# Signal peptidase I minibinder: interface notes

## The target and its site

The target was signal peptidase I from a Bacillota bacterium, possibly a single domain of it. Signal peptidases of this type cut the signal peptides from proteins exported across the cell membrane.

Target sequence: MTFIARAFTVDGPSMLPTLHSGEKLLIDKVTYRFRPPQRGEVIVFRYPANPTEHFIKRVIGIPGDTIAIQDGVVYINGQKLEEDYLMEKARGSMAPVKVPPNAVFVLGDNRNNSHDSRSRLVGFVPYRLIEGRAVWRYWPLQALQVLELPPVFAQIK

The site was mostly strand. The target's first strand, Met1 to Val10, ran through its middle. On one side lay a greasy patch containing Leu26, Trp136, Trp139, Leu141 and Leu144. On the other were Val44, His54 and Ile56, with the acidic residues Asp11 and Glu53 nearby. Arg6 and Arg46 added positive charge.

The binder was an 89-residue minibinder.

Starting sequence: DYEELRRKLRRLQRRLAEFARKNGFDFTSIVVEKDPEEGDLYFYFYSSKDYSVAEIIYFFRRFVLDLFENYGPDDEDVKLLLDSLSRVR

Structure prediction before any mutation:
Amino acid sequence: MTFIARAFTVDGPSMLPTLHSGEKLLIDKVTYRFRPPQRGEVIVFRYPANPTEHFIKRVIGIPGDTIAIQDGVVYINGQKLEEDYLMEKARGSMAPVKVPPNAVFVLGDNRNNSHDSRSRLVGFVPYRLIEGRAVWRYWPLQALQVLELPPVFAQIK
Amino acid sequence: DYEELRRKLRRLQRRLAEFARKNGFDFTSIVVEKDPEEGDLYFYFYSSKDYSVAEIIYFFRRFVLDLFENYGPDDEDVKLLLDSLSRVR
Repeated sequence: MTFIARAFTVDGPSMLPTLHSGEKLLIDKVTYRFRPPQRGEVIVFRYPANPTEHFIKRVIGIPGDTIAIQDGVVYINGQKLEEDYLMEKARGSMAPVKVPPNAVFVLGDNRNNSHDSRSRLVGFVPYRLIEGRAVWRYWPLQALQVLELPPVFAQIK
Repeated sequence: DYEELRRKLRRLQRRLAEFARKNGFDFTSIVVEKDPEEGDLYFYFYSSKDYSVAEIIYFFRRFVLDLFENYGPDDEDVKLLLDSLSRVR
């Protein structure tokens, strides 16, 4: 068995309230060598427009999914995603898009303040740019938390 | 200074290995590195046993709690875990 982990510092508000600026995270670099990312997982990836930068976002769509947004509500394959982890009502709409092979569609949990797949500069995130899965916040001590998959994603077919 | 950083990484690596032995984790080796280009902190765990991700995180959590609670923010290894990490947005 080999396990490889990489540490990062959260910088900015895009994953509020799930992650706060200044928090330290451990990224699992092994799991995605054996299976692809799943809906609801939080990933770190290289920003496509400048791969020296790293983004952290939640996987919303996986290959073959059709993702639409209507008045802030996310639909996956026409099924409404009931997102209980958002801190405020999300705004905006997006015409349906289909996730291509070997890529994912991602959104920040701070829906109204996130640079993510809704922007053409990010778009679909290819697997080759994914650094790994965020699994554990290890700082600050009062906020130690294993990052778990929100239950709502288990209901998406 | 690369030599000073390497000494710090080896110290943290030894501390992790000792904590593993004390707590019954059977790792063949633990390696701690810092990426020379990006400055990122990497942890490599090697074992003949097939530990799950959850078990590795459990070990790591126990180590971090022991380290931070008993030694505080002035400990050089606490500083290493908190300093000079790549940022994600």

In the starting model, binder strand 2 paired with the target's first strand from Met1 to Ala7, and binder strand 3 paired around Thr9, Asp11, His54 and Ile56. Binder helix 2 covered the tryptophans. Structures and outcomes alike were computed, not measured: whether a substitution strengthened, weakened or preserved binding was a model's judgment. Each mutant below was compared with the parent sequence, meaning the best design up to that point.

## Strand 2 and the target's first strand

The first mutant combined Glu38Asp, Tyr46Arg and Leu65Ile. Per the run, this set appeared to compromise binding, and the parent sequence stayed as it was. Glu38, in the loop before strand 2, had formed salt bridges with the target's Arg6 and Arg46; Asp38 kept only the one to Arg6. On strand 2, Arg46 still lay against the target's Thr2 and added a hydrogen bond to it. Ile65, on helix 2, still touched the target's Leu144. The shorter acid's lost reach to Arg46 may have contributed, though the three changes were not separated.

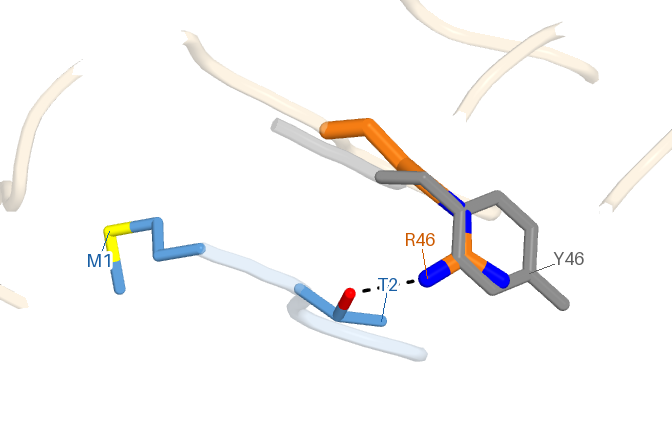
Close-up of Tyr46Arg with target residues Met1 and Thr2; the old side chain is gray, the new one orange and the target blue. Only one of the repeated predictions is pictured each time, with dashes for its possible hydrogen bonds; only those that persist from model to model count as bonds in the text.

The next mutant carried Leu41Asp and Ile57Leu. For this variant, the predicted binding affinity declined sharply, and neither substitution was kept. In the parent sequence, Leu41 on strand 2 shared a backbone hydrogen bond with the target's Ala7, while Ile57 on helix 2 packed against the target's Val135 and Trp136. The model found no reliable placement for the mutant, so its new contacts could not be read. Putting a charge where strand 2 had a hydrophobic residue is a plausible cause, but Ile57Leu came with it.

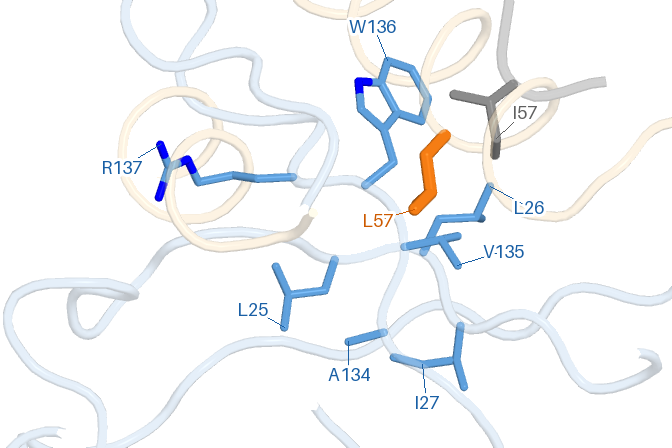
Close-up of Ile57Leu, laid onto the earlier design's pose, with target residues Leu25, Leu26, Ile27, Ala134, Val135, Trp136 and Arg137.

Tyr42Gln, Phe43Tyr and Ser86His were then tried together. The set appeared to impair binding to the target severely in the model, and the parent sequence was unchanged. Tyr42 on strand 2 had hydrogen-bonded to the target's Arg6 and rested on Arg6 and Lys29. Its neighbor Phe43 had a backbone bond to the target's Ala5 and a side chain against Leu26. Ser86, on strand 3, touched the target's Phe8 and paired with Thr9. Again no trustworthy pose emerged. Tyr43 would have brought a polar hydroxyl toward greasy Leu26, which may have hurt, but no single change can be blamed.

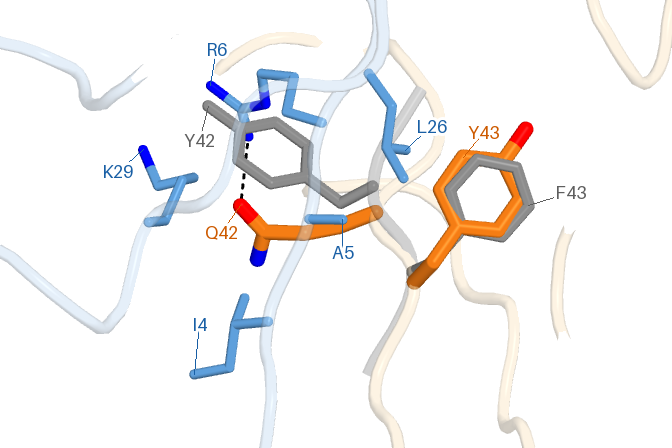
Close-up of Phe43Tyr and Tyr42Gln with target residues Ile4, Ala5, Arg6, Leu26 and Lys29.

## The Arg6 corner, helix 2 and the start of strand 3

A four-way mutant held Glu38Tyr, Leu41Tyr, Phe68Ile and Leu85Trp. Binding after these substitutions was predicted to be weaker, and the parent sequence was retained. Tyr38 lost both salt bridges and made only slight contact with the target's Arg6. Tyr41 kept the backbone bond to Ala7, and Ile68, on helix 2, still reached the target's Trp139 and Leu141. In the loop before strand 3, Leu85 had touched the target's Ala7, Phe8 and Lys24; Trp85 held no lasting contact. Losing the negative charge opposite two arginines is a likely contributor, not a proven one.

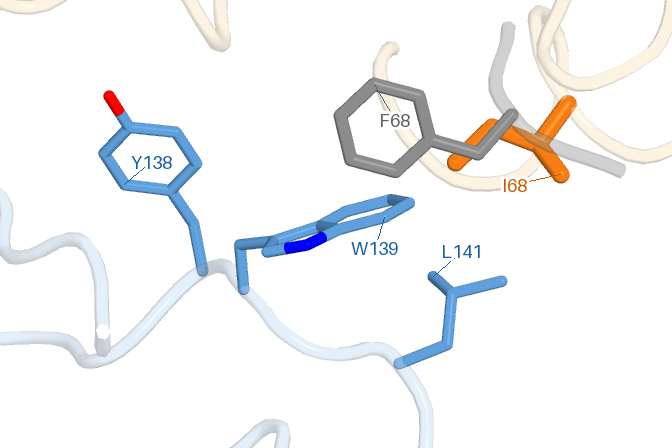
Close-up of Phe68Ile with target residues Tyr138, Trp139 and Leu141.

Arg61Glu and Leu85Thr came next. Modelled in complex with the target, this variant was seemingly a stronger binder, and both substitutions were carried forward. On helix 2, Arg61 had lain against the target's Trp136; Glu61 did the same and also touched Leu144. Thr85 gave up Leu85's contacts with Ala7, Phe8 and Lys24 without replacing them at this stage. The contacts do not clearly explain the gain, and the two changes were never tested apart.

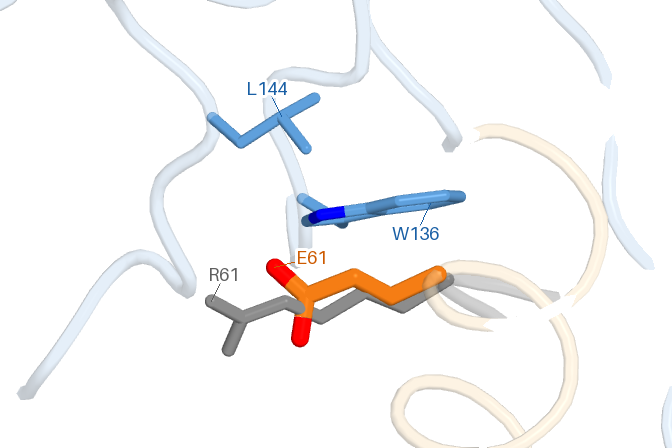
Close-up of Arg61Glu with target residues Trp136 and Leu144.

Onto that parent went Ser29Lys, Phe60Met and Val88Ala. On this prediction, the trio would make binding stronger, and all three joined the parent sequence. Residue 29, on strand 1, had no steady target contact before or after. Met60, on helix 2, covered the target's Leu26 and Trp136 just as Phe60 had. On strand 3, Ala88 kept the backbone bonds to Thr9 and Asp11 and still touched Val44, His54 and Ile56, but no longer reached Phe8 or Val10. Thr85 now contacted Ala7 and Phe8 and hydrogen-bonded to Thr9. A smaller side chain at 88 may have let the strands sit together more easily, though the trio was not dissected.

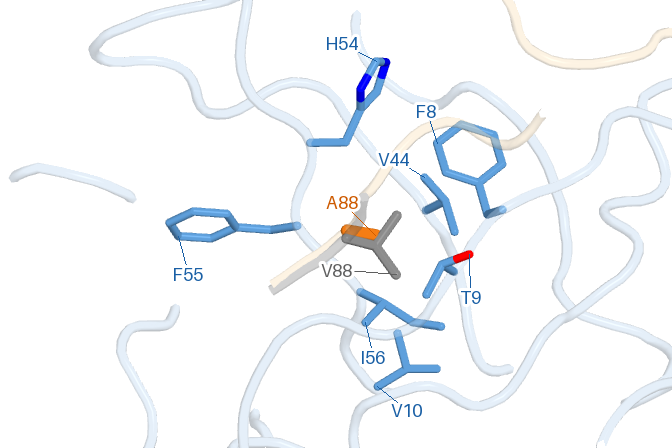
Close-up of Val88Ala with target residues Phe8, Thr9, Val10, Val44, His54, Phe55 and Ile56.

## The end of strand 3 and the middle of strand 2

The following mutant paired Ser84Phe with Arg89Glu. Per the run, the pair appeared to be neutral, and the parent sequence stayed in place. Residue 84, in the loop before strand 3, only grazed the target's Ala7 with either side chain. Arg89, at the chain's end, had a salt bridge with the target's Glu53 and touched Asp11 and Phe55. Glu89 instead placed a negative charge near those two acids, yet kept its backbone bonds to His54, Ile56 and Lys57. Those surviving backbone bonds may be why the charge reversal cost so little.

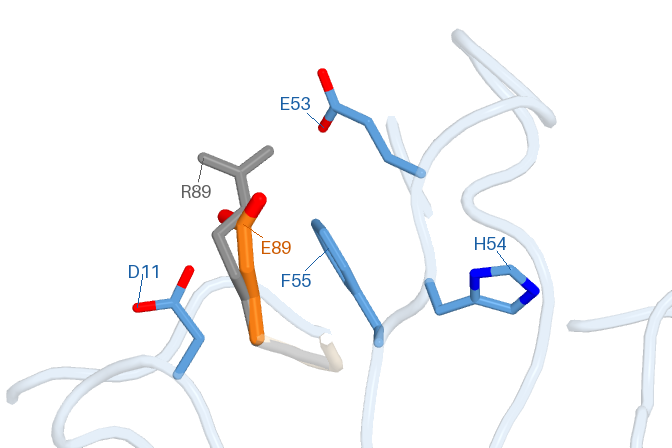
Close-up of Arg89Glu with target residues Asp11, Glu53, His54 and Phe55.

Tyr44Trp and Lys49Val were combined next. For this variant, the predicted affinity held steady, and neither change was adopted. On strand 2, both Tyr44 and Trp44 lay against the target's Ile4. In the loop after it, Lys49 and Val49 alike came only marginally close to Met1. One large aromatic side chain replacing another probably preserved the contact with Ile4.

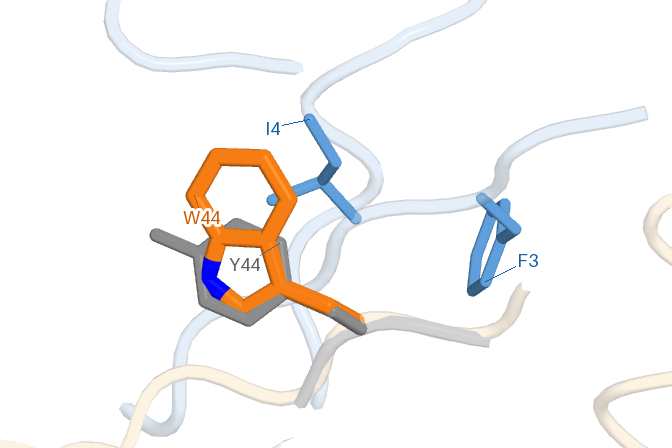
Close-up of Tyr44Trp with target residues Phe3 and Ile4.

Another four-way mutant had Glu61Trp, Leu82Phe, Ser84Asn and Ala88Arg. Together they appeared to impair binding to the target in the model, so the parent sequence stood. Trp61 kept Trp136 and Leu144 and added the target's Gln145. Phe82, on helix 3, retained the backbone bond to Lys24 and gained contact with Tyr138. Asn84 changed little. Arg88 kept its backbone pairing but lost touch with Val44 and Ile56, and its positive charge fell near the target's Arg6. That repulsion is a reasonable suspect, though three other changes were present.

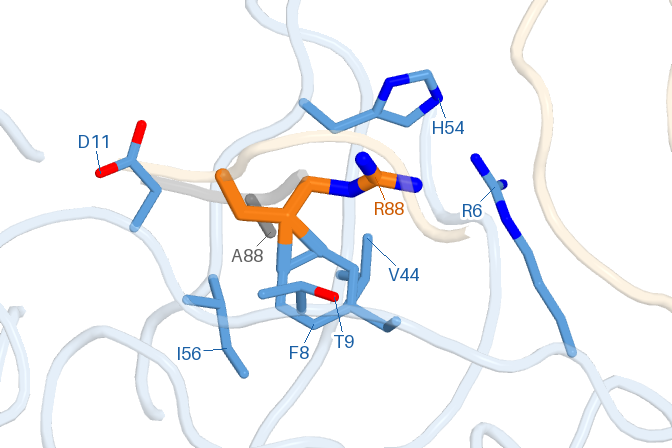
Close-up of Ala88Arg with target residues Arg6, Phe8, Thr9, Asp11, Val44, His54 and Ile56.

Tyr42Phe and Leu81Phe followed. Binding after this pair was predicted to be weaker, and the parent sequence was kept. Phe42 still rested on the target's Arg6 and Lys29 but lost the hydrogen bond to Arg6. On helix 3, Phe81 kept its backbone bond to Tyr138 and added side-chain contact there. A purely greasy ring beside two positive charges may have suited position 42 poorly, but Leu81Phe could also have mattered.

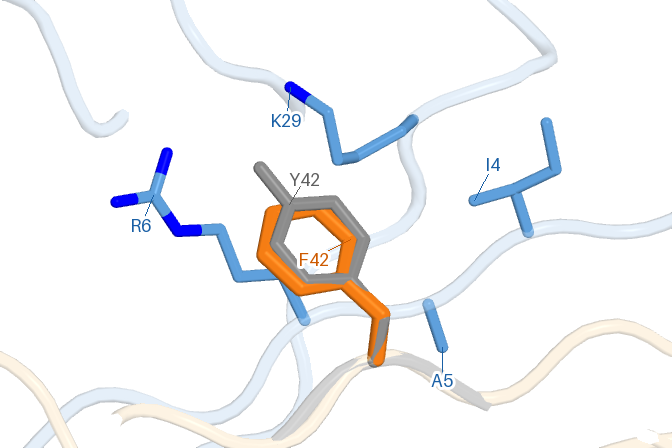
Close-up of Tyr42Phe with target residues Ile4, Ala5, Arg6 and Lys29.

## The acidic corner and the two strand edges

Asp40Ala, Thr85Val and Arg89Gly formed the next mutant. Modelled in complex with the target, it was seemingly no different as a binder, and the parent sequence remained. Ala40, on strand 2, still touched the target's Arg6 but lost Asp40's salt bridge with it. Val85 kept Ala7 and Phe8 but not the hydrogen bond to Thr9. Gly89 dropped every side-chain contact while keeping the backbone bonds to His54, Ile56 and Lys57. The retained backbone pairing may have cushioned these losses.

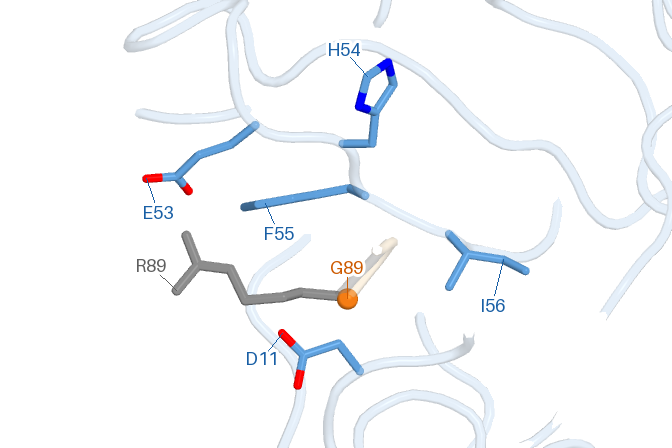
Close-up of Arg89Gly with target residues Asp11, Glu53, His54, Phe55 and Ile56.

Then came Tyr46Phe with Ser86Trp. On this prediction, the pair would make binding much weaker, and neither entered the parent sequence. Phe46 stayed against the target's Thr2. Trp86 gained contact with Arg6 and His54 and kept Phe8, but held only the backbone bond to Thr9, losing the one to Ala7. Elsewhere, Glu38 lost its salt bridge with Arg46. The bulk of tryptophan probably crowded this tight strand pairing, though Tyr46Phe was not ruled out.

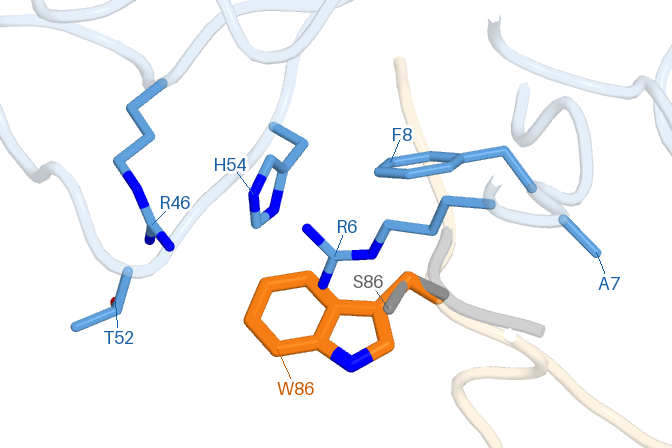
Close-up of Ser86Trp with target residues Arg6, Ala7, Phe8, Arg46, Thr52 and His54.

A mutant with Tyr42Phe, Leu82Met and Arg89Glu was next. Per the run, the set appeared to compromise binding, leaving the parent sequence as before. Phe42 again lost the hydrogen bond to the target's Arg6. Met82 kept its packing against Lys24 and Trp139 and reached Tyr138, but lost the backbone bond to Lys24. Glu89 again sat near the target's Asp11 and Glu53 with its backbone bonds intact. Since Arg89Glu had appeared neutral beside Ser84Phe, the other two changes are the likelier sources of the loss.

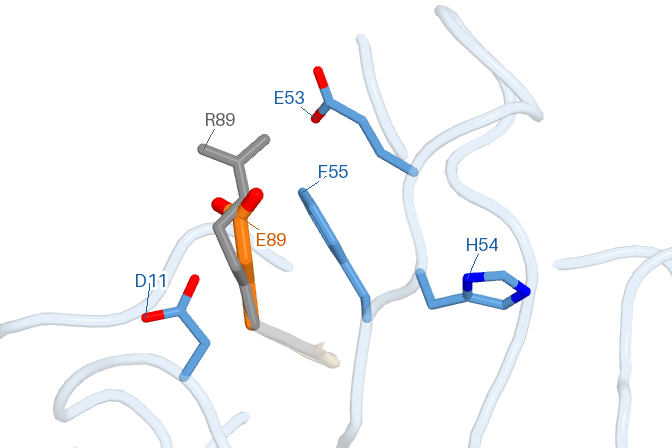
Close-up of Arg89Glu with target residues Asp11, Glu53, His54 and Phe55, from the mutant that also carried Tyr42Phe and Leu82Met.

Glu38Gln, Phe45Leu, Tyr46Trp and Val64Ser were tested together. For this variant, the predicted affinity declined greatly, and the parent sequence was unaltered. The whole binder shifted on the target. Gln38 had only a backbone bond to Arg6, and Leu45 bonded to Met1 instead of Phe3. Trp46 found no steady contact, and Ser64, on helix 2, lost Trp136. Asp40 picked up a salt bridge with the target's Lys29, while Leu41 lost its bond to Ala7. Uncharged Gln38 could no longer pair with the arginines, which may have helped loosen the pose.

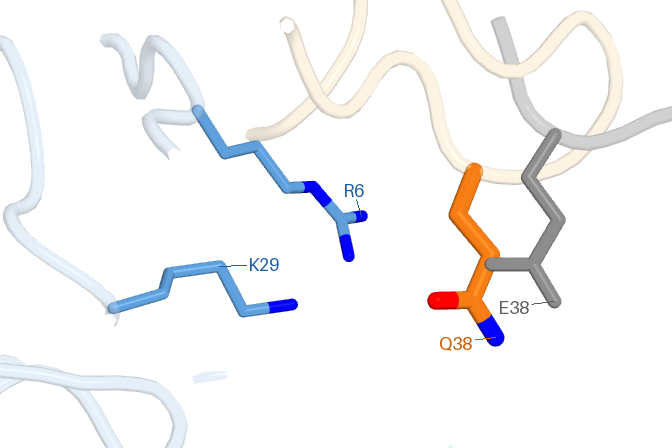
Close-up of Glu38Gln, with the old binder laid onto the new pose, and target residues Arg6 and Lys29.

Tyr42Thr, Asp50Asn, Ser86Ala and Arg87Pro made up another mutant. Together they appeared to improve binding to the target in the model, and all four were carried forward. Thr42 only skimmed the target's Ile4, Ala5 and Arg6, without Tyr42's hydrogen bond. Residue 50, in a loop, stayed marginal to Met1. Ala86 preserved the backbone bonds to Ala7 and Thr9 and the contact with Phe8. Pro87 still touched Asp11 but lost Arg87's salt bridge. The contacts show mostly losses, so they do not explain the gain.

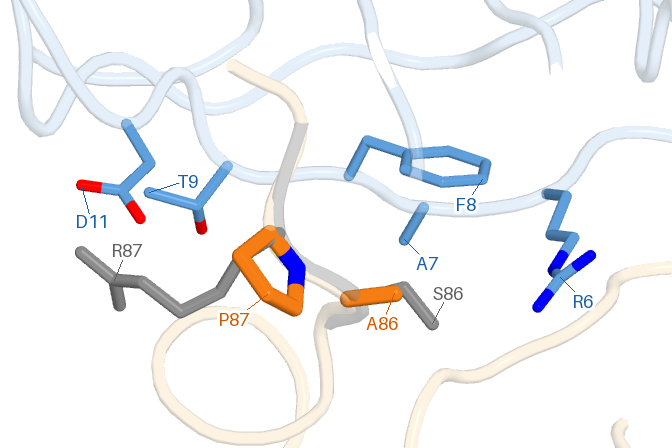
Close-up of Ser86Ala and Arg87Pro with target residues Arg6, Ala7, Phe8, Thr9 and Asp11.

## The resulting design

That last mutant was the overall best, with a predicted affinity far stronger than the starting design's. It carried Ser29Lys, Tyr42Thr, Asp50Asn, Phe60Met, Arg61Glu, Leu85Thr, Ser86Ala, Arg87Pro and Val88Ala.

Final sequence: DYEELRRKLRRLQRRLAEFARKNGFDFTKIVVEKDPEEGDLTFYFYSSKNYSVAEIIYFMERFVLDLFENYGPDDEDVKLLLDSTAPAR

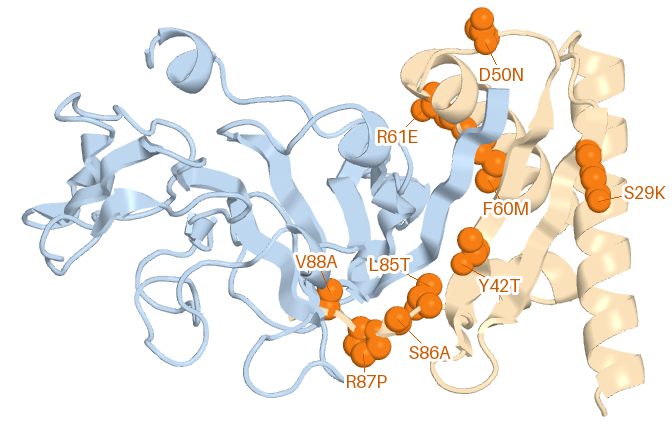
The whole final complex, with the target pale blue, the binder pale orange and the side chains that differ from the start shown as orange spheres.

## What this target wants from a binder

The predictions favored two strands that pair well with the target. On strand 2, binder residues 41, 43, 45 and 47 bonded through the backbone to the target's Ala7, Ala5, Phe3 and Met1. Phenylalanine at 43 and 45 suited the greasy neighbors Leu26 and Phe3, and a large aromatic at 44 suited Ile4. Tyr46 is best left alone: arginine, phenylalanine and tryptophan there all came in weaker mutants, though never by themselves.

Glutamate at 38 looked worth keeping, since it answered both Arg6 and Arg46. Aspartate, tyrosine and glutamine each appeared in mutants predicted to be weaker, always with other changes. At 42, phenylalanine featured in two weaker mutants and threonine in a stronger one, which hints at small and polar over greasy.

Helix 2 needed hydrophobic side chains at 57, 60, 64, 65 and 68 to cover Trp136, Trp139, Leu141 and Leu144. Glutamate at 61 was compatible with that surface.

Strand 3 favored small side chains at 86 and 88, where alanine left the backbone pairing intact. Histidine or tryptophan at 86, and arginine at 88 near Arg6, came in weaker mutants and are best avoided. Position 89 seemed to depend more on its backbone than on its side chain. Because most substitutions were tried in groups, these preferences are leads to test one at a time, not settled rules.